# Designing a minibinder against a DUF5659 domain

A binder must displace water from its target and give something back for every interaction that water provided. The site considered here mixes helices bearing nonpolar and charged side chains with a loop whose backbone needs hydrogen-bonding partners. It belongs to a DUF5659 domain-containing protein from an unclassified Candidatus Peregrinibacteria bacterium. All structures and outcomes below are computed, and none has been confirmed by experiment.

Target sequence: MSTHETYNTSDLPQASFLHAAGIPLVKIERIDERRSEFQFEHTADIQKLLQIFASGREVSMVPSRLLASHKHLKSLLWSQP

Starting sequence of the 92-residue minibinder: SNKLIQIFTFTAPGPLTEKKRKKIYQRLDDIIDMLEDFGLKATLDITEDKNGDITLVTIIAKPDDDDDDDDDDGLLVIRTKQEVFNFDDDDD

In silico complex, binder last:
Amino acid sequence: MSTHETYNTSDLPQASFLHAAGIPLVKIERIDERRSEFQFEHTADIQKLLQIFASGREVSMVPSRLLASHKHLKSLLWSQP
Amino acid sequence: SNKLIQIFTFTAPGPLTEKKRKKIYQRLDDIIDMLEDFGLKATLDITEDKNGDITLVTIIAKPDDDDDDDDDDGLLVIRTKQEVFNFDDDDD
Repeated sequence: MSTHETYNTSDLPQASFLHAAGIPLVKIERIDERRSEFQFEHTADIQKLLQIFASGREVSMVPSRLLASHKHLKSLLWSQP
Repeated sequence: SNKLIQIFTFTAPGPLTEKKRKKIYQRLDDIIDMLEDFGLKATLDITEDKNGDITLVTIIAKPDDDDDDDDDDGLLVIRTKQEVFNFDDDDD
């Protein structure tokens, strides 16, 4: 019912980090022949994660979740026409 | 631009069959492939006991040093919790 702004990024490492941290992926959109954007829900939690990503703070993360997120996002990129 | 450093530490339960060992190495390969997609260079260190069973795996991933300048010195350190290779109901 509510409209949201999205956070868009074409950076696979950042997208994998966000996805593994639990930020919902809304959509992947092809921008042109060579680029795609991952669109995430713009929640209050995403700002904290982006700040951690930029600041170099240590974060605890399960390796298998990060790997699964990375494989999932790469698979989605490859399945796009 | 951020520098990403990831440190992964794993243990493996019990004696390793050939199938379990193969699964461990496959997962390590997958992790290294992911780190390379992130633009990181990974160093792998495997420790085995007297029986040849893997007791500790440490992976340290650092930015590739070919680029000698970064305007933004942000450093992201992801320190994972120690993870045990879980072979669930693997019947092998």

At the outset, the binder's first helix lies against target L66, L67, H70, K71 and K74. Its first strand meets target P63, and its fourth strand pairs with the target loop at V59. Each mutant is built on the best design so far, called the current lead, and compared with it.

## The binder helix and its surroundings

D37→E, when placed in the current lead, leaves predicted binding about where it was. Binder D37 hydrogen-bonds to target H70 and forms a salt bridge with target K74. Glutamate keeps the charge on a longer arm, but the mutant cannot be positioned reliably, so whether those bonds survive is unknown. The lead keeps D37.

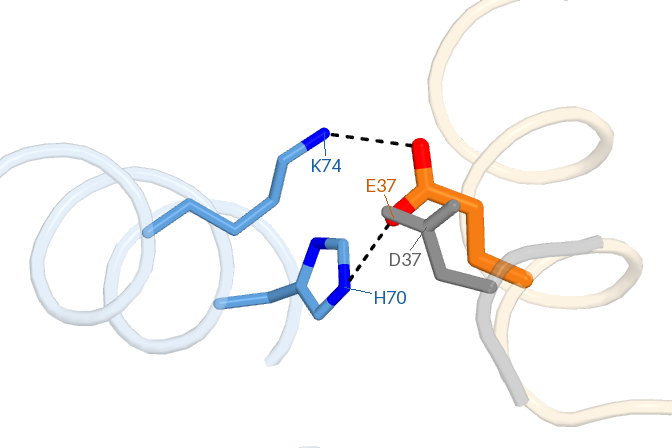
Binder D37→E beside target H70 and K74, with the old side chain in gray, the new one in orange and target residues in blue. Throughout, dashed lines are the polar contacts of just the one model drawn; the text goes by what most predictions agree on, which may be fewer bonds.

Q6→L with I31→M amounts to a non-event for predicted binding. Binder Q6 only grazes target L66, and binder I31 only grazes target L67. Either replacement could suit a leucine neighbor, but the mutant's placement is too uncertain to show any new contact. Neither change is kept.

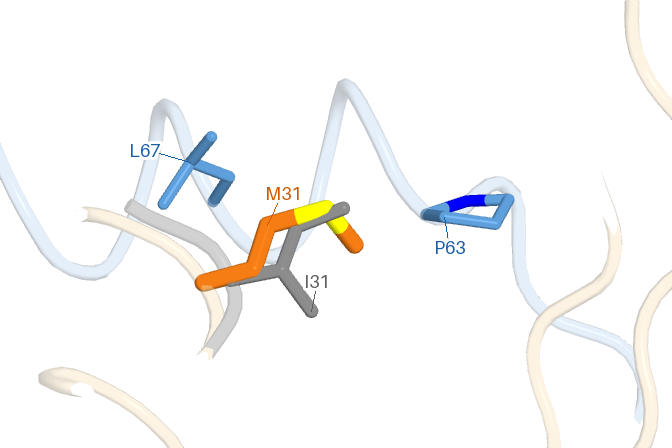
Binder I31→M near target P63 and L67.

Against the current lead, R27→G with D30→N likely loses on predicted binding. Binder R27 hardly reaches target S64, whereas binder D30 rests against target L67 and pairs its charge with target K71. Asparagine cannot form that salt bridge, and glycine tends to destabilize a helix. Either could explain the decline, and the mutant yields no dependable structure to decide between them. Both are dropped.

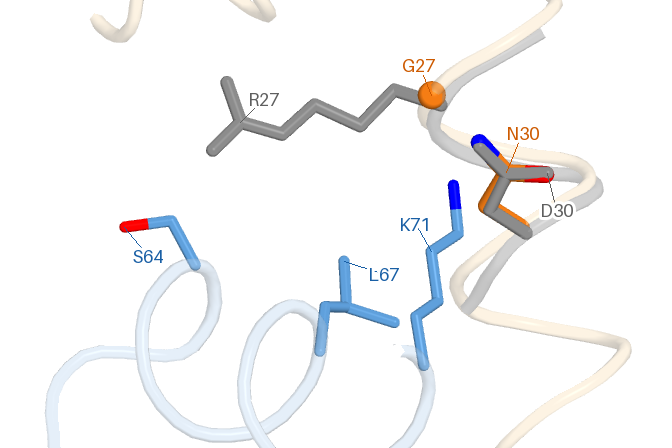
Binder D30→N and R27→G with target S64, L67 and K71.

The mutant carrying M34→G and K81→F is predicted to bind less tightly than the current lead. Binder M34 lies among target L66, L67 and H70, while binder K81 just brushes target S60, M61 and P63. Glycine removes the whole methionine side chain, which makes it the natural suspect. However, the new arrangement is uncertain and the effect of F81 cannot be separated. The pair is discarded.

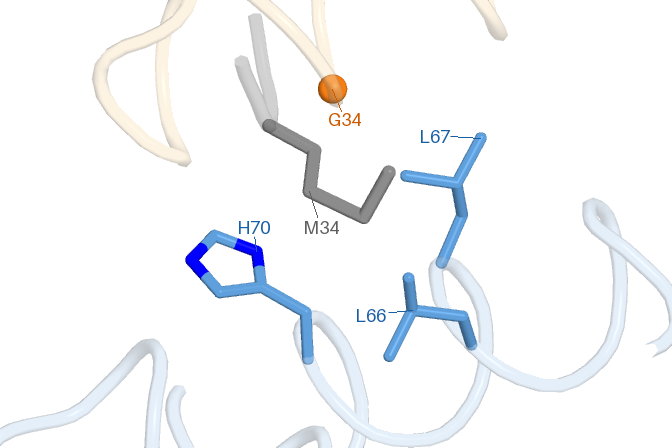
Binder M34→G opposite target L66, L67 and H70.

The mutant with N2→E and M34→S loses on predicted affinity. Binder N2 touches target A54 and hydrogen-bonds to the backbone of target F53, a bond that glutamate may be unable to reproduce. Serine is too short and polar to cover the leucines that binder M34 reaches. Both explanations are inferences, since the complex is not modelled with confidence, and the starting design remains the lead.

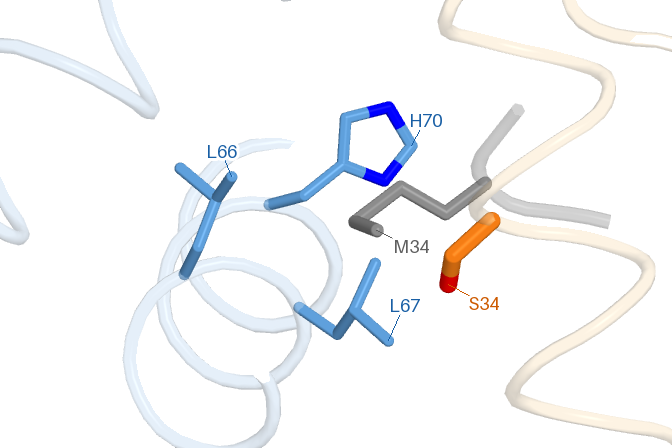
Binder M34→S facing target L66, L67 and H70.

## The fourth strand and the contacts around it

The binder bearing L76→M is predicted to perform like the current lead. Binder L76 rests on target F53. Methionine keeps that contact and extends to target F17, which binder I78 now touches too. The added contacts bring no clear benefit, perhaps because a flexible chain gives up more freedom when it settles into place. The change is not kept.

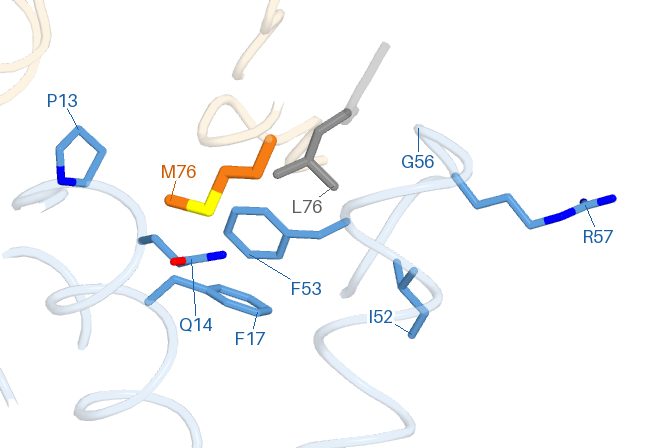
Binder L76→M among target residues including F17, I52, F53 and G56.

R27→Q and V77→L together leave modelled binding essentially unmoved. Binder Q27 only skims target S64 and L67. Binder L77, like the valine before it, leans on target E58 and hydrogen-bonds to target V59 backbone to backbone, an interaction that needs no particular side chain. Binder L76 also picks up target F17, again without evident profit. The lead is unchanged.

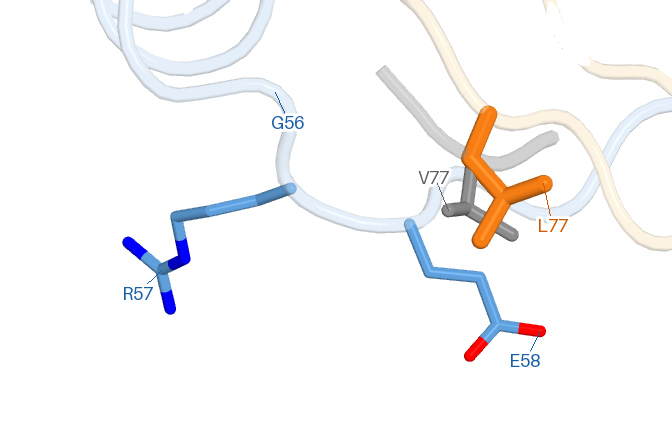
Binder V77→L alongside target G56, R57 and E58.

I31→Y with K81→E is a gain for predicted binding. Where isoleucine scarcely met target L67, binder Y31 lies against target P63 and L67 and hydrogen-bonds to the backbone of target S64. Tyrosine suits such a spot because its ring covers nonpolar surface while its hydroxyl can satisfy a polar group. Binder E81 retains only a faint contact with target P63, and binder I78 loses target V59. The tyrosine is the more visible explanation, but neither change is tested alone, and both enter the new lead.

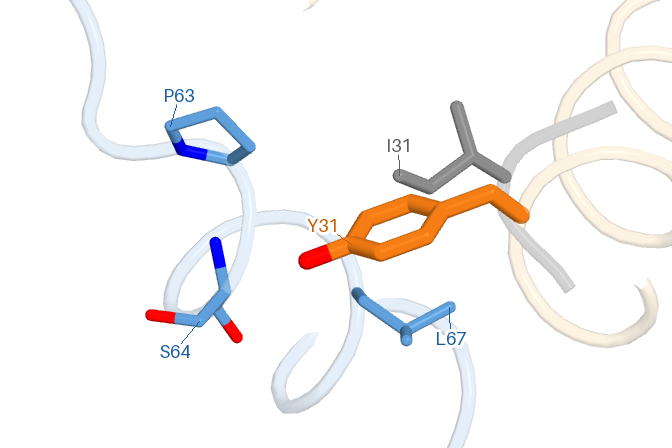
Binder I31→Y with target P63, S64 and L67.

Against the current lead, M34→Q with L76→M is predicted to lose heavily on binding. Glutamine is about as long as methionine but brings a polar amide to target L66, L67 and H70. Binder L76, which in this lead touches target F53 and V59, tolerated methionine earlier, so suspicion falls on position 34. That test used a different lead, however, and this mutant has no trustworthy placement. Neither change goes forward.

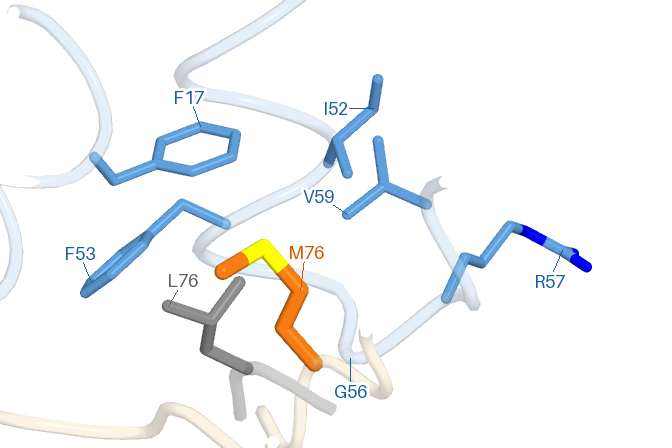
Binder L76→M near target F17, F53, G56 and V59.

## The loop after the fourth strand

The mutant combining L76→N and T80→L is expected to bind about as tightly as the current lead. Binder N76 trades leucine's nonpolar contacts for a hydrogen bond to the backbone of target F53 and a contact with target G56. Binder L80 adds target M61 to the P63 contact that threonine made, and binder I78 regains target V59. The changes may offset each other or both be neutral, and neither is retained.

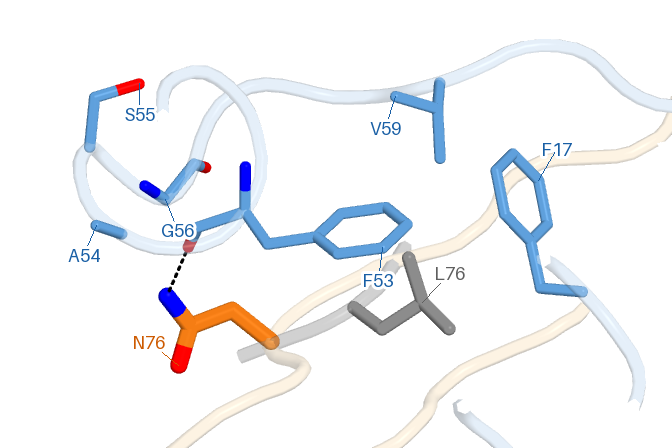
Binder L76→N beside target F53, A54, S55, G56 and V59.

Against the current lead, E81→D ties on predicted affinity. Binder E81 makes only glancing contact with target P63, and the shorter aspartate makes no lasting contact at all. In this lead the side chain seems to have little to lose. E81 stays.

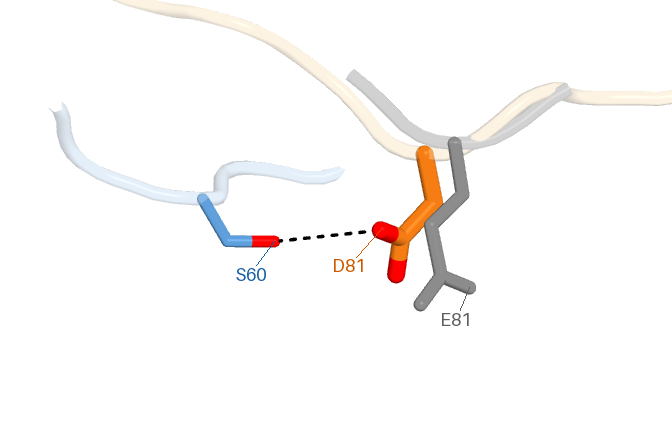
Binder E81→D near target S60.

The binder bearing T80→F is predicted to outperform the current lead. Threonine touches only target P63, whereas phenylalanine reaches target F17, V59, M61, P63 and L66. Its broad ring appears to fill a nonpolar hollow that leucine only partly occupied.

The strand pairing also shifts. Binder V77 gives up target E58 and its backbone bond to target V59, and binder L76 leaves target F53. In return, binder E81 forms backbone hydrogen bonds with target V59 and M61, and binder I78 meets target V59 again. Because this is a single change, the net gain belongs to F80, which joins the lead.

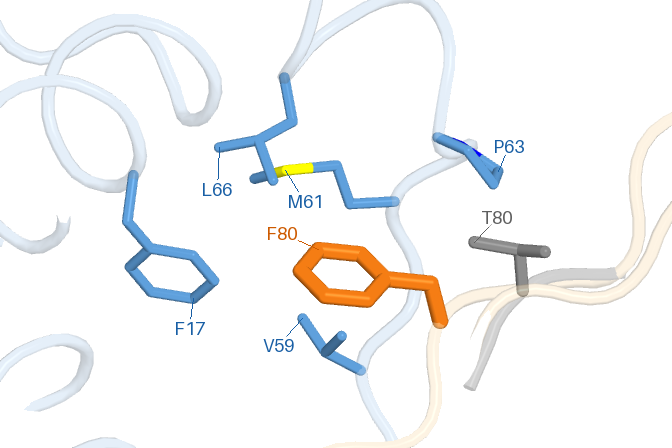
Binder T80→F with target F17, V59, M61, P63 and L66.

L76→I with E83→M, when placed in the current lead, shifts predicted binding sharply for the worse. Binder E83 lies along target V62, P63 and S64 and hydrogen-bonds to both the backbone and the side chain of S64. Methionine keeps only the P63 contact. Binder I76 meets target F53 in place of A54 and S55.

Nearby, binder F80 loses target F17 and V59, and binder E81 loses its backbone bond to V59. A new salt bridge from binder R79 to target E58 does not make up for this. Losing the bonds to S64 may loosen the whole loop, though I76 could contribute as well. Both changes are dropped.

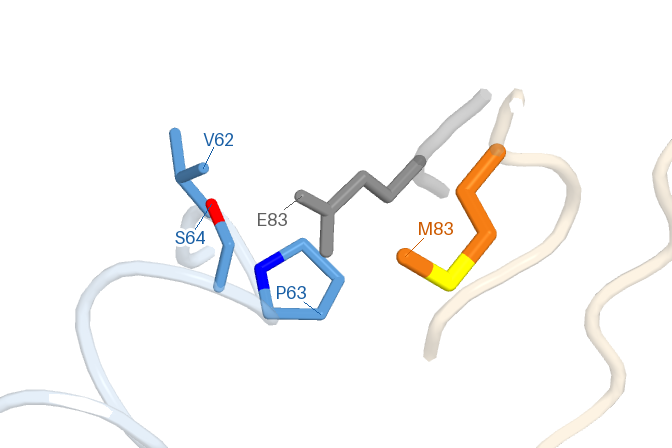
Binder E83→M next to target V62, P63 and S64.

## The first strand and the ends of the strand pairing

Q6→M with L76→R is a large gain for predicted binding. Binder M6 settles against target L66, which glutamine only grazed. Binder R76 keeps leucine's contacts with target A54 and S55 and adds a hydrogen bond to the backbone of target F53. Binder L4 also gains target P13, and binder E81 gains target S60.

Methionine plausibly extends the nonpolar core, while arginine offers a long stem and a hydrogen-bonding tip. A bond to F53 is no guarantee, since N76 made one in a mutant that only tied. The credit stays with the pair, and both changes pass into the lead.

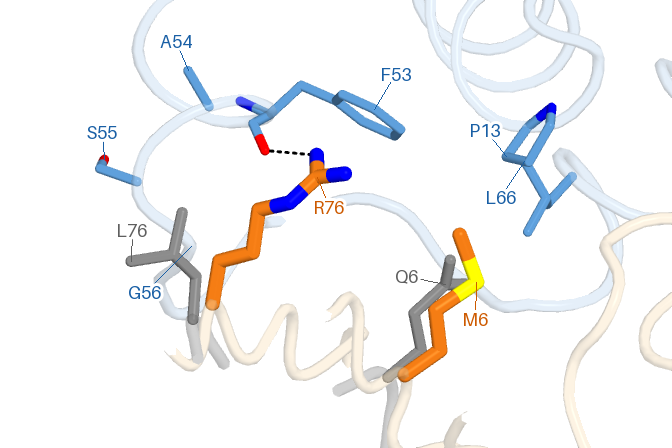
Binder L76→R and Q6→M with target P13, F53, A54, S55 and L66.

Against the current lead, E83→L likely loses on predicted binding by a wide margin. Leucine cannot accept the hydrogen bonds that binder E83 receives from target S64, and it holds no stable contact with the target. The disturbance spreads along the strand: binder R76 loses target F53 and S55, and binder V77 loses its backbone bond to target R57. This single change agrees with the methionine mutant in suggesting that the carboxylate anchors the loop. E83 stays.

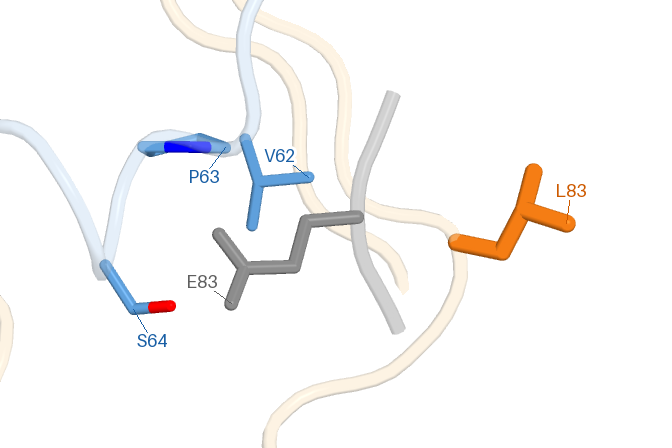
Binder E83→L beside target V62, P63 and S64.

Taken alone, L4→I is predicted to make the binder hold the target less tightly. Binder L4 rests on target P13, but isoleucine contacts target F53 instead, and binder E81 loses target S60. The two side chains have equal size and similar hydrophobicity, so the difference probably lies in shape, with isoleucine branching closer to the backbone. The lead keeps leucine.

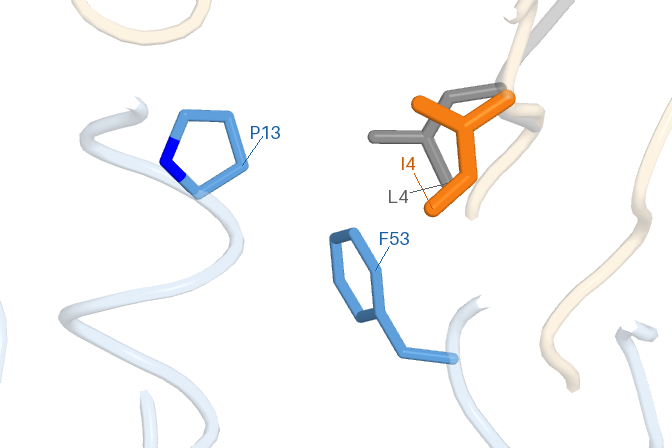
Binder L4→I with target P13 and F53.

The mutant with L4→N and R76→M loses on predicted affinity. Binder N4 leaves target P13 and hydrogen-bonds to the backbone of target F53. Binder M76 keeps target S55 but loses A54 and arginine's bond to F53. The contacts of binder M6 with target L66 and binder E81 with target S60 also disappear. As with I4, the decline accompanies the loss of P13, although M76 may share the blame. Neither change is kept.

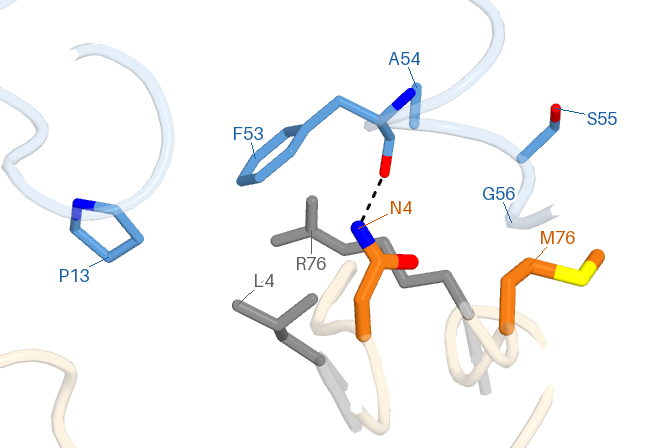
Binder R76→M and L4→N near target P13, F53, A54 and S55.

The binder bearing F10→L and F80→W is predicted to fall far short of the current lead. Binder L10 fails to maintain phenylalanine's contact with target P63. Binder W80 merely brushes target M61, where F80 engaged target V59, M61, P63 and L66. Binder R76 also loses target F53 and A54, and binder V77 loses its backbone bond to target R57. Tryptophan may be too bulky for the hollow and leucine too small to reach the proline, but their effects cannot be separated. Both are discarded.

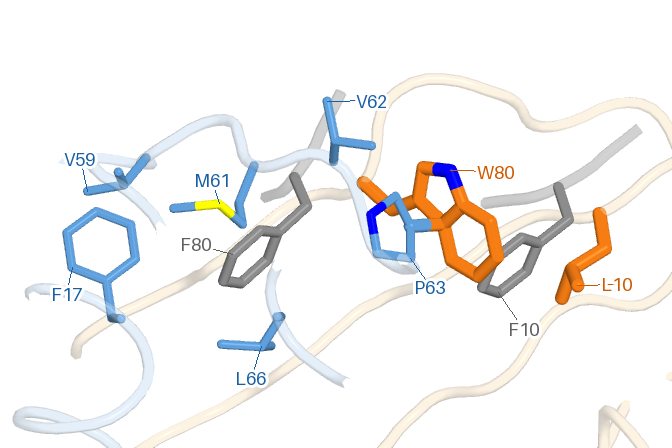
Binder F80→W and F10→L with target F17, V59, M61, V62, P63 and L66.

## The interface as a whole

The best design overall carries Q6→M, I31→Y, L76→R, T80→F and K81→E. It is predicted to bind far better than the starting design, and its interface is modelled with confidence.

Final sequence: SNKLIMIFTFTAPGPLTEKKRKKIYQRLDDYIDMLEDFGLKATLDITEDKNGDITLVTIIAKPDDDDDDDDDDGLRVIRFEQEVFNFDDDDD

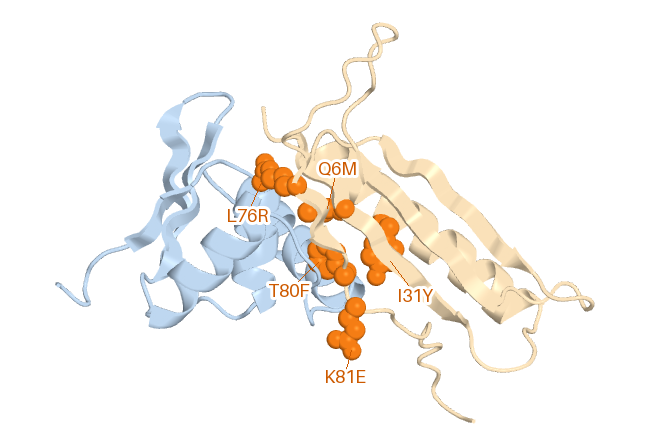
The final complex, with the target in pale blue, the binder in pale orange and side chains that differ from the start as orange spheres.

The predictions favor a close-fitting nonpolar cover over target P63, L66 and L67. Binder F8, F10, Y31 and F80 surround the proline, M6 and M34 meet the leucine patch, and L4 and F38 reach target P13. Phenylalanine at binder position 80 has the most direct support, while Y31 and M6 were favored as members of pairs.

Around this core, the predictions favor polar groups with defined partners. The clearest is binder E83, bonded to target S64. Binder D30 and D37 pair with target K71 and K74, and binder R76 reaches the backbone of target F53. Binder V77, R79 and E81 hold the target loop through backbone hydrogen bonds, and the conservative changes tried at 77 and 81 made little predicted difference.

The predictions argue against nonpolar residues at binder position 83 and against isoleucine at position 4. With less certainty, because the changes came in pairs, they also disfavor small or polar residues at 34, asparagine at 4, glycine at 27 with loss of the charge at 30, and leucine at 10 with tryptophan at 80.